The target is an IclR family transcriptional regulator from Halobacteria.

Target sequence: MLKEASNPVKSTVRTFEVLEGLKELNGARVTELATHLDLPKSNVHNYLSTLRQEEYVVKDGDEYRIGLRFFELGAYARNRMKIHNIARPEIDELAAETGELTNLLVEEHGRGSYLYRARGEQAVRVAAHVGTRVPLHSTGLGKAILAHLPEEYVEEIIAYHGLPRSTSETITEPNELYEELERTRERGYAIDNEERLRGLRCVAAPILSNEDRVLGAVSIAGPTNRLQGDLFEEELPERLLETVNVIELNVTYS

Starting minibinder: MREEAEEVAFEFFDFFRRNGPSPESVKALYQRQAEYQMRRFDFKDRLDFFRWFRRVRQKFFRRN

Computed backbone of the complex, before any changes:
């Protein structure tokens, strides 16, 4: 369930609004941030000075920006995840073998978070990076995950986050998504046919526990003009499923 | 036919259950199993095999 707090602490909520504002502006002076957030300048200054005192924000001249102390928290969160540690060498090998971009994604709060990425020799460059959060419905990785989440939770994710359009190929209707998820379960892997970015295709497979709980997903992504024919329909899915089978067994024994 | 392939796969997974991962690469063992199964039984292609093999693994560990 994607629930709101019963009694949210307003100063905590505002602290995160300030931090997101700094991220959106790629650093900011107090006046710029106050205008962006529609908050009094003195109020914003108090939040920034408190965050600076706690070493989560740094000041360079008059400009404030997100500090590296957040990375310590992020690295801690990722490194304690068994799936990240087990999947990483397999993701690296898959990228080397295919020459393409490979990714590891997990679901949290109805969003996908990229945990790891490897680049093969001819891998495309994309804007998303490790730590980027993405909608689930518009990516092969996300669809592989959604196909194996409880149906009630999938309904909640759709109701809470919607199905925002990224391209003309993005699935934006719930019934169409449910049909695609069924095809994904039958096929054993998901296909992203330019649904996130025009000119980009991907195949993605879920990582499942022995109890059929989805732990995350692995993908191979590349340009549509290269990912064609037997490569896209047979070779990449074969390598992908072999890789995920290995990851799944290693998860069982770790 | 697939029943016999399932018995072979159960022996493979039972080996891992008893011994855990070996110093040899788990991937190499999977590849050898795939070659053996594809040679002996009627799988359409390696994609069909790996899709099926995942489901057999899940079945094995639910029972054991």
């Amino acid at each position: 369930m994607l629930k709101e707090a019963s009694n949210p602490v307003k100063s905590t909520v505002r602290t995160f609004e300030v931090l997101e504002g700094l991220k959106e502006l790629n650093g900011a002076r107090v006046t710029e941030l106050a205008t962006h957030l529609d908050l009094p300048k003195s109020n914003v200054h108090n939040y920034l000075s408190t965050l600076r005192q706690e070493e989560y924000v740094v000041k360079d001249g008059d400009e404030y920006r997100i500090g590296l102390r957040f990375f310590e928290l992020g690295a801690y969160a990722r490194n304690r995840m068994k799936i990240h540690n087990i999947a990483r060498p397999e993701i690296d090998e898959l990228a080397a073998e295919t020459g393409e971009l490979t990714n590891l994604l997990v679901e949290e709060h109805g969003r996908g978070s990229y945990l790891y990425r490897a680049r093969g020799e001819q891998a495309v460059r994309v804007a998303a990076h490790v730590g980027t959060r993405v909608p689930l419905h518009s990516t092969g990785l996300g669809k592989a995950i959604l196909a194996h989440l409880p149906e009630e939770y999938v309904e909640e994710i759709i109701a809470y986050h919607g199905l925002p359009r990224s391209t003309s190929e993005t699935i934006t209707e719930p019934n169409e998504l449910y049909e695609e998820l069924e095809r994904t379960r039958e096929r054993g892997y998901a296909i992203d046919n330019e649904e996130r970015l025009r000119g980009l295709r991907c195949v993605a497979a879920p990582i499942l526990s022995n109890e059929d709980r989805v732990l995350g997903a692995v993908s191979i992504a590349g340009p549509t003009n290269r990912l064609q024919g037997d490569l896209f329909e047979e070779e990449l899915p074969e390598r992908l499923l072999e890789t995920v089978n290995v990851i799944e067994l290693n998860v069982t024994y770790s | 036919m697939r029943e016999e392939a399932e018995e072979v796969a159960f022996e493979f997974f039972d080996f891992f259950r008893r011994n855990g991962p070996s110093p040899e690469s788990v991937k190499a063992l999977y590849q050898r199993q795939a070659e053996y199964q594809m040679r002996r039984f009627d799988f359409k292609d390696r994609l069909d095999f790996f899709r099926w093999f995942r489901r057999v693994r899940q079945k094995f560990f639910r029972r054991n």

Every structure and binding effect here is computed, not measured.

How is the binder mutation pair R55Y/R62K expected to compare with the starting design? Binding is likely comparable. In the binder's third helix, K62 keeps arginine's salt bridge to target D212, so either positive side chain seems to serve. R55 only grazes target R185 and E186, and tyrosine finds no steady partner. The start remains the working design.

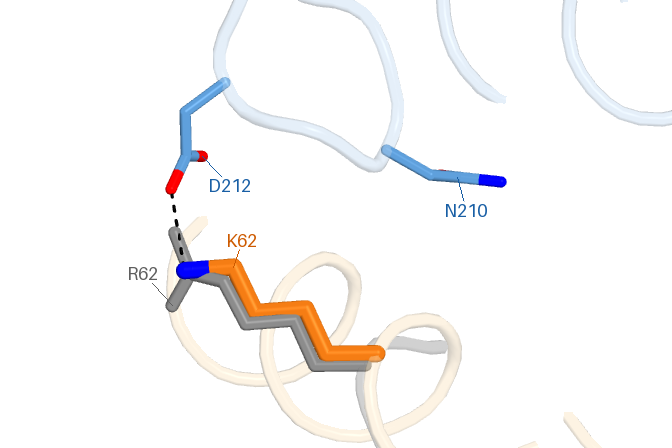
R62K beside target N210 and D212, with the old side chain gray, the new one orange and the target residues blue. These views use one predicted model apiece and draw its polar contacts as dashes; some don't hold up in repeat predictions, and the text doesn't count them.

Is R17Y/Q31H/Q58G likely to strengthen binding? No, it is predicted to be neutral and is set aside. In the first helix, Y17 trades a backbone hydrogen bond to target Y253 for packing against T252 and Y253. In the second, H31 preserves glutamine's hydrogen bond to target E242, while G58 in the third gives up one to target D212.

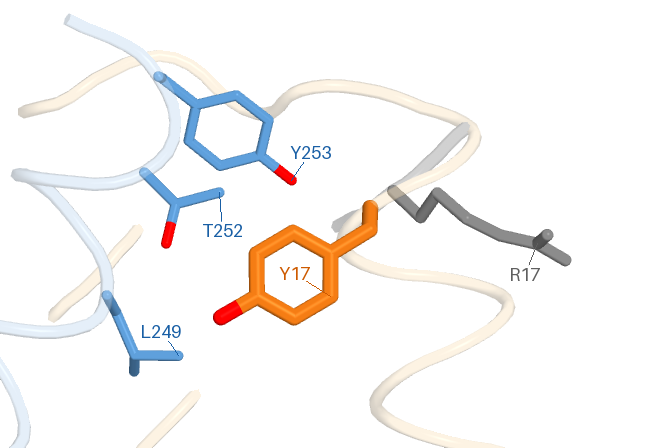
R17Y with target L249, T252 and Y253.

Is it true that F13V/R54N/R55W would impair recognition of the target? True, the predicted loss is large, and no reliable bound arrangement emerges. Binder F13 and R55 hardly reach the target, but R54 forms a salt bridge with target E248 and hydrogen bonds to the backbone of G188 and P206. Short, neutral asparagine is thus a plausible culprit, though the mutations are not separated.

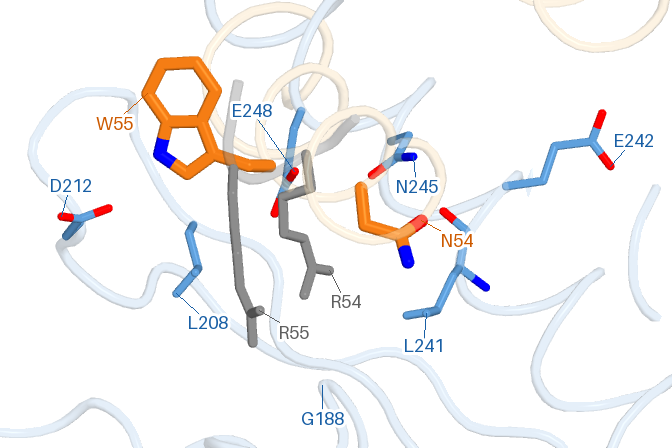
R54N/R55W laid onto the earlier design's pose, near target G188, N245 and E248.

Assuming the Y30F candidate were built, would it beat the working design at binding? Yes, the prediction says so, and Y30F is carried forward. Both rings rest on target N245, V246 and L249 from the second helix, so this largely nonpolar patch may prefer a ring without a hydroxyl. Elsewhere, binder R55 and R57 gain hydrogen bonds to the target backbone, while F16 and R17 lose theirs to target Y253.

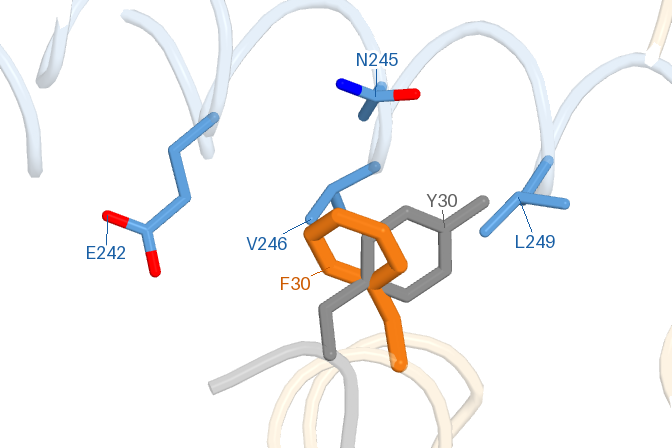
Y30F with target N245, V246 and L249.

Does F61H make the binder less sticky toward the target? No, it is modelled as about equally sticky and is not adopted here. Near the end of the third helix, F61 lies against target N210 and T252. Histidine keeps N210 and exchanges T252 for packing and a hydrogen bond with Y253, apparently an even trade.

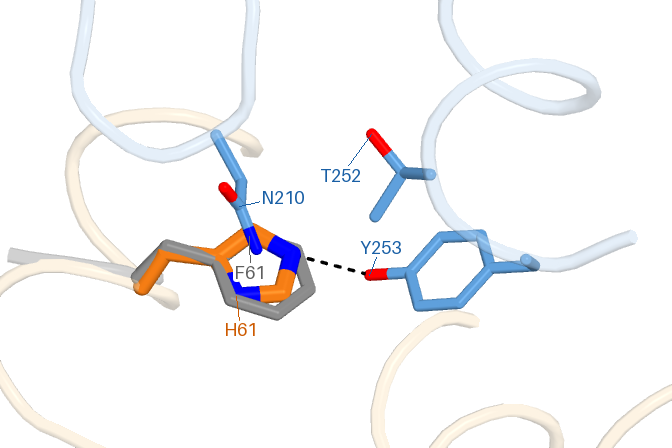
F61H among target N210, T252 and Y253.

Does F30Q/R57P strengthen or weaken the complex? It is predicted to weaken it greatly, and the binder can no longer be placed with confidence. Glutamine removes the ring that covers target V246 and L249. Proline cannot supply R57's salt bridge to target E248 or its hydrogen bonds to L208 and N210, and it tends to disrupt helices. Either mutation could be responsible.

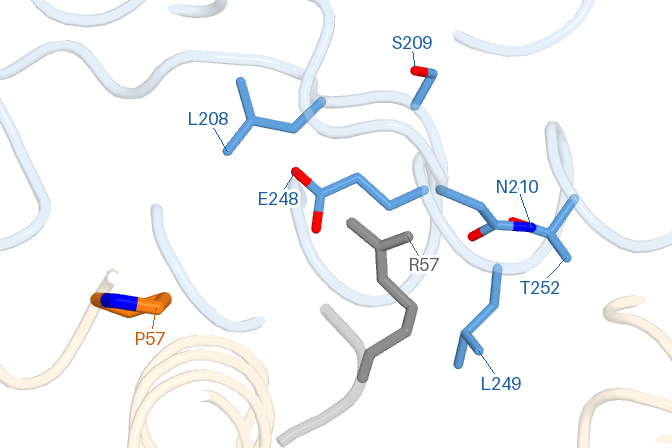
R57P laid onto the earlier design's pose, near target L208, N210 and E248.

What should F16L do to binding relative to the working design? It is predicted to improve it, and joins Y30F. This first-helix position touches target Y253 with either side chain. Binder P23 gains packing against target S254, and binder K27 against target E90, while binder F12 leaves target L249. The smaller leucine may let the helices settle differently, but its own contacts do not explain the gain.

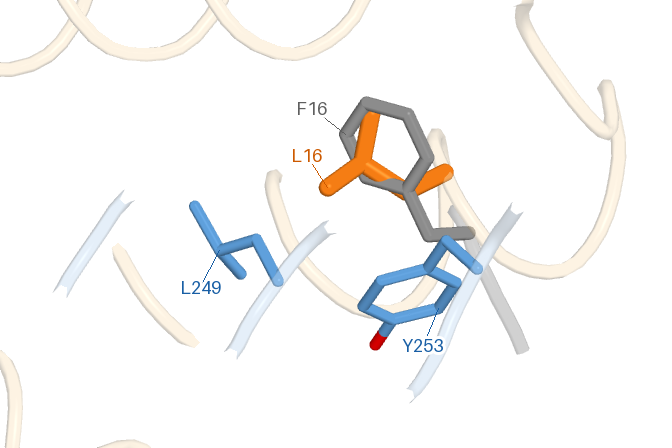
F16L beside target L249 and Y253.

Is R54Y likely to strengthen binding? No, it is expected to weaken it, so arginine stays. Tyrosine leans on target L208 and E248 and hydrogen bonds to D212, but forfeits the E248 salt bridge and the bonds to the G188 and P206 backbone. This suggests that a positive tip is worth more here than an aromatic ring.

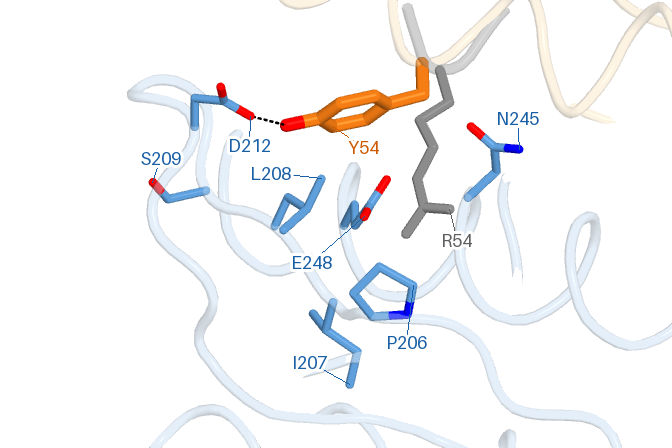
R54Y with target P206, L208, D212 and E248.

Would it be fair to say that Q58R impairs recognition? No, predicted recognition stays steady, and glutamine is retained. Arginine turns a hydrogen bond with target D212 into a salt bridge while still resting against it. Glycine here was also part of a neutral candidate, so this contact may contribute little.

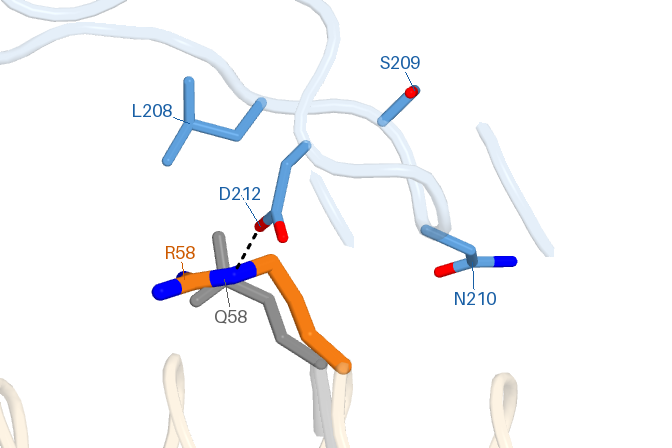
Q58R near target L208, S209 and D212.

If R57K/F60Y were built, would it outbind the working design? It is predicted to, and both third-helix mutations are kept. K57 holds the salt bridge to target E248 but lacks arginine's packing there and its hydrogen bonds to L208 and N210. Binder position 60 only brushes target Y253 with either ring. These contacts do not account for the improvement, and neither mutation can be credited alone.

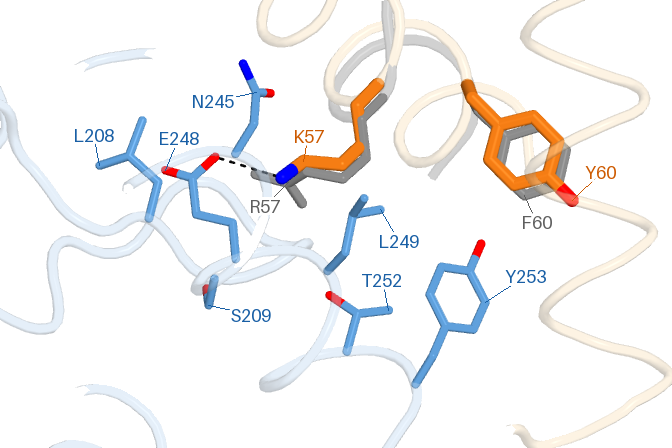
R57K/F60Y with target L208, E248 and Y253.

With S22N/R54K/F61H, does the binder become less sticky? No, it is computed to be stickier and becomes the working design. K54 keeps the salt bridge to target E248 and the hydrogen bond to P206, loses the one to G188, and adds packing on V244 and E248 plus a backbone hydrogen bond to N245. H61 hydrogen bonds to target Y253 while holding N210 and T252. N22, in a loop, skims target S254 as serine did. F61H alone was neutral earlier, which hints at lysine or the combination without settling it.

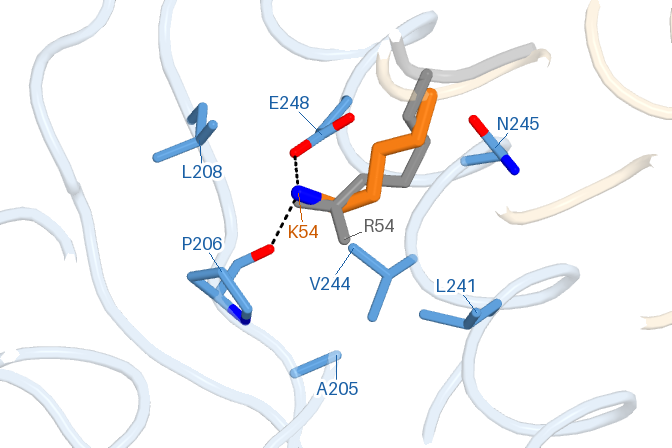
R54K among target P206, V244, N245 and E248.

Does K54N strengthen or weaken the complex? It weakens it in the prediction, and lysine stays. Asparagine scarcely reaches target N245 and E248, losing the salt bridge, the P206 hydrogen bond and the V244 packing. Binder Q58 also loses its hydrogen bonds to target S209 and D212. Position 54 appears to need reach together with positive charge.

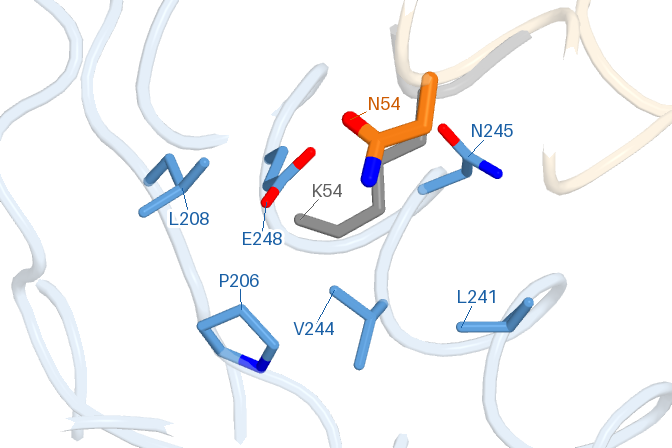
K54N with target P206, V244, N245 and E248.

How should V26I bind compared with the working design? The expected result is comparable, so valine remains. From the second helix, V26 sits against target L249 and N250. Isoleucine's extra carbon extends that contact to Y253 and S254, but packing on the very end of the target chain seems to add little.

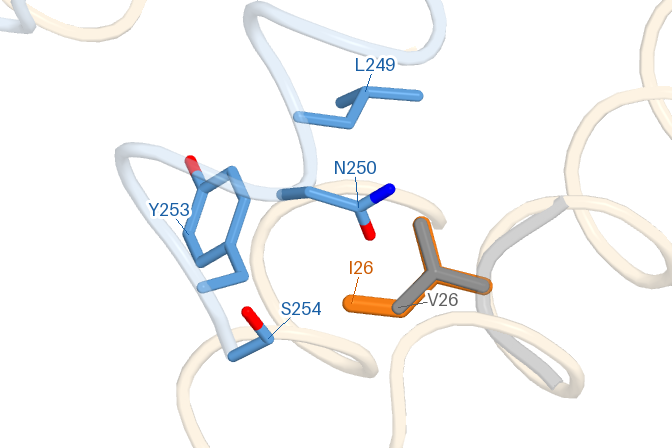
V26I beside target L249, N250, Y253 and S254.

Is R51K/R55M likely to strengthen binding? No, it is computed to be neutral and is left behind. K51 preserves the hydrogen bond to the backbone of target R187 and adds packing on Y189 and L241. M55 loses arginine's bonds to the backbone of target R185 and E186. The effects may cancel, or both may be small.

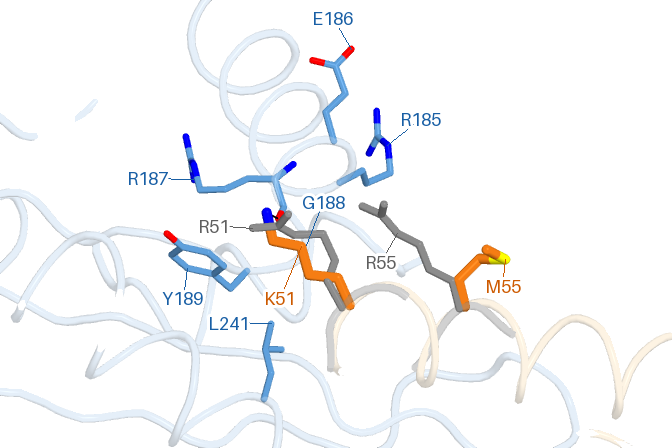
R51K/R55M near target R185, E186, R187, Y189 and L241.

Is it true that P21Y/R46H would impair recognition? Not true; modelled recognition holds steady, and the working design is unchanged. At the start of the third helix, H46 still rests on target E238 but loses arginine's salt bridges to E238 and E242, suggesting those pairs are dispensable. Binder loop position 21 remains at the fringe of target Y253 and S254.

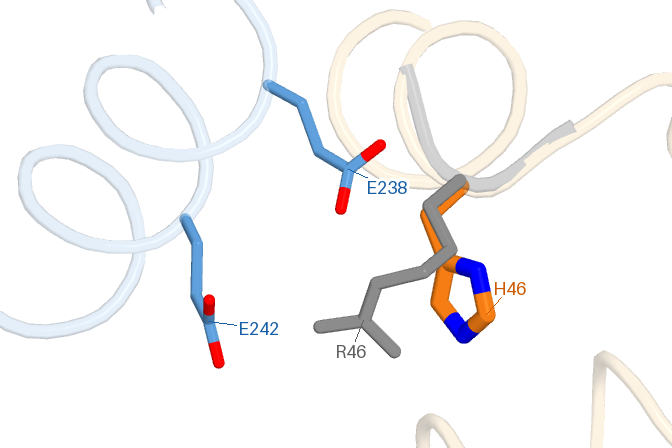
R46H beside target E238 and E242.

Assuming K54G/K57R/Q58R were built, would it beat the working design? Probably not; it is predicted to fall short. R57 keeps a salt bridge to target E248 and R58 forms one with target D212, but G54 has no side chain to reach target P206, V244 or E248. That loss fits the other results at position 54, although undoing R57K may also contribute.

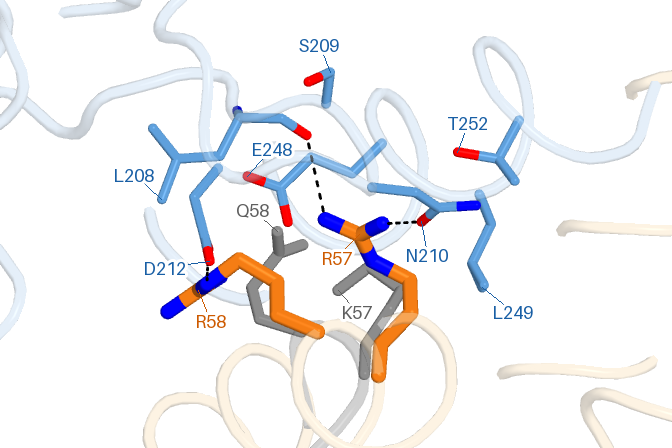
K57R/Q58R with target L208, D212 and E248.

Does F50N/R51Q/Y60I leave the binder less sticky? Yes, it is predicted to be less sticky and is dropped. N50 adds a hydrogen bond to target N245 and still touches L241 and E242, but loses phenylalanine's packing on E238. Q51 keeps the bond to the target R187 backbone, and I60 stays marginal. Losing the broad ring at position 50 is a reasonable explanation, though it is not tested alone.

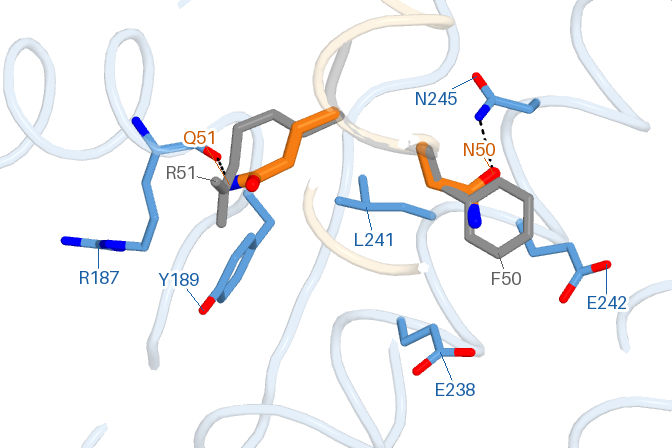
F50N/R51Q with target R187, E238, L241, E242 and N245.

The best design overall carries F16L/S22N/Y30F/R54K/R57K/F60Y/F61H. It is predicted to bind far better than the start, with a confidently modelled interface.

Final sequence: MREEAEEVAFEFFDFLRRNGPNPESVKALFQRQAEYQMRRFDFKDRLDFFRWFKRVKQKYHRRN

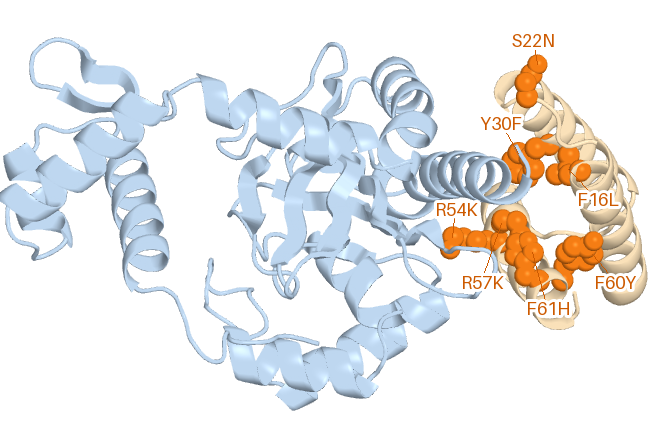
The whole final complex, with the target pale blue, the binder pale orange and side chains that differ from the start as orange spheres.

For this target, the predictions favor positive charge beside nonpolar packing. Binder positions 54 and 57 suit long, positive side chains that reach target E248, with lysine at both in the best combination. Phenylalanine is favored at binder position 30, over target N245, V246 and L249, and leucine at binder position 16, against target Y253. Binder F50, spanning target E238, L241 and E242, looks worth keeping. Binder positions 26, 46, 58, 61 and 62 tolerate the substitutions tried, and extra contacts there do not reliably help.

The predictions argue most clearly against an uncharged residue at position 54, whether small or aromatic. On the less direct evidence of combined mutations, they also discourage proline at 57 and polar replacements for the rings at 30 and 50.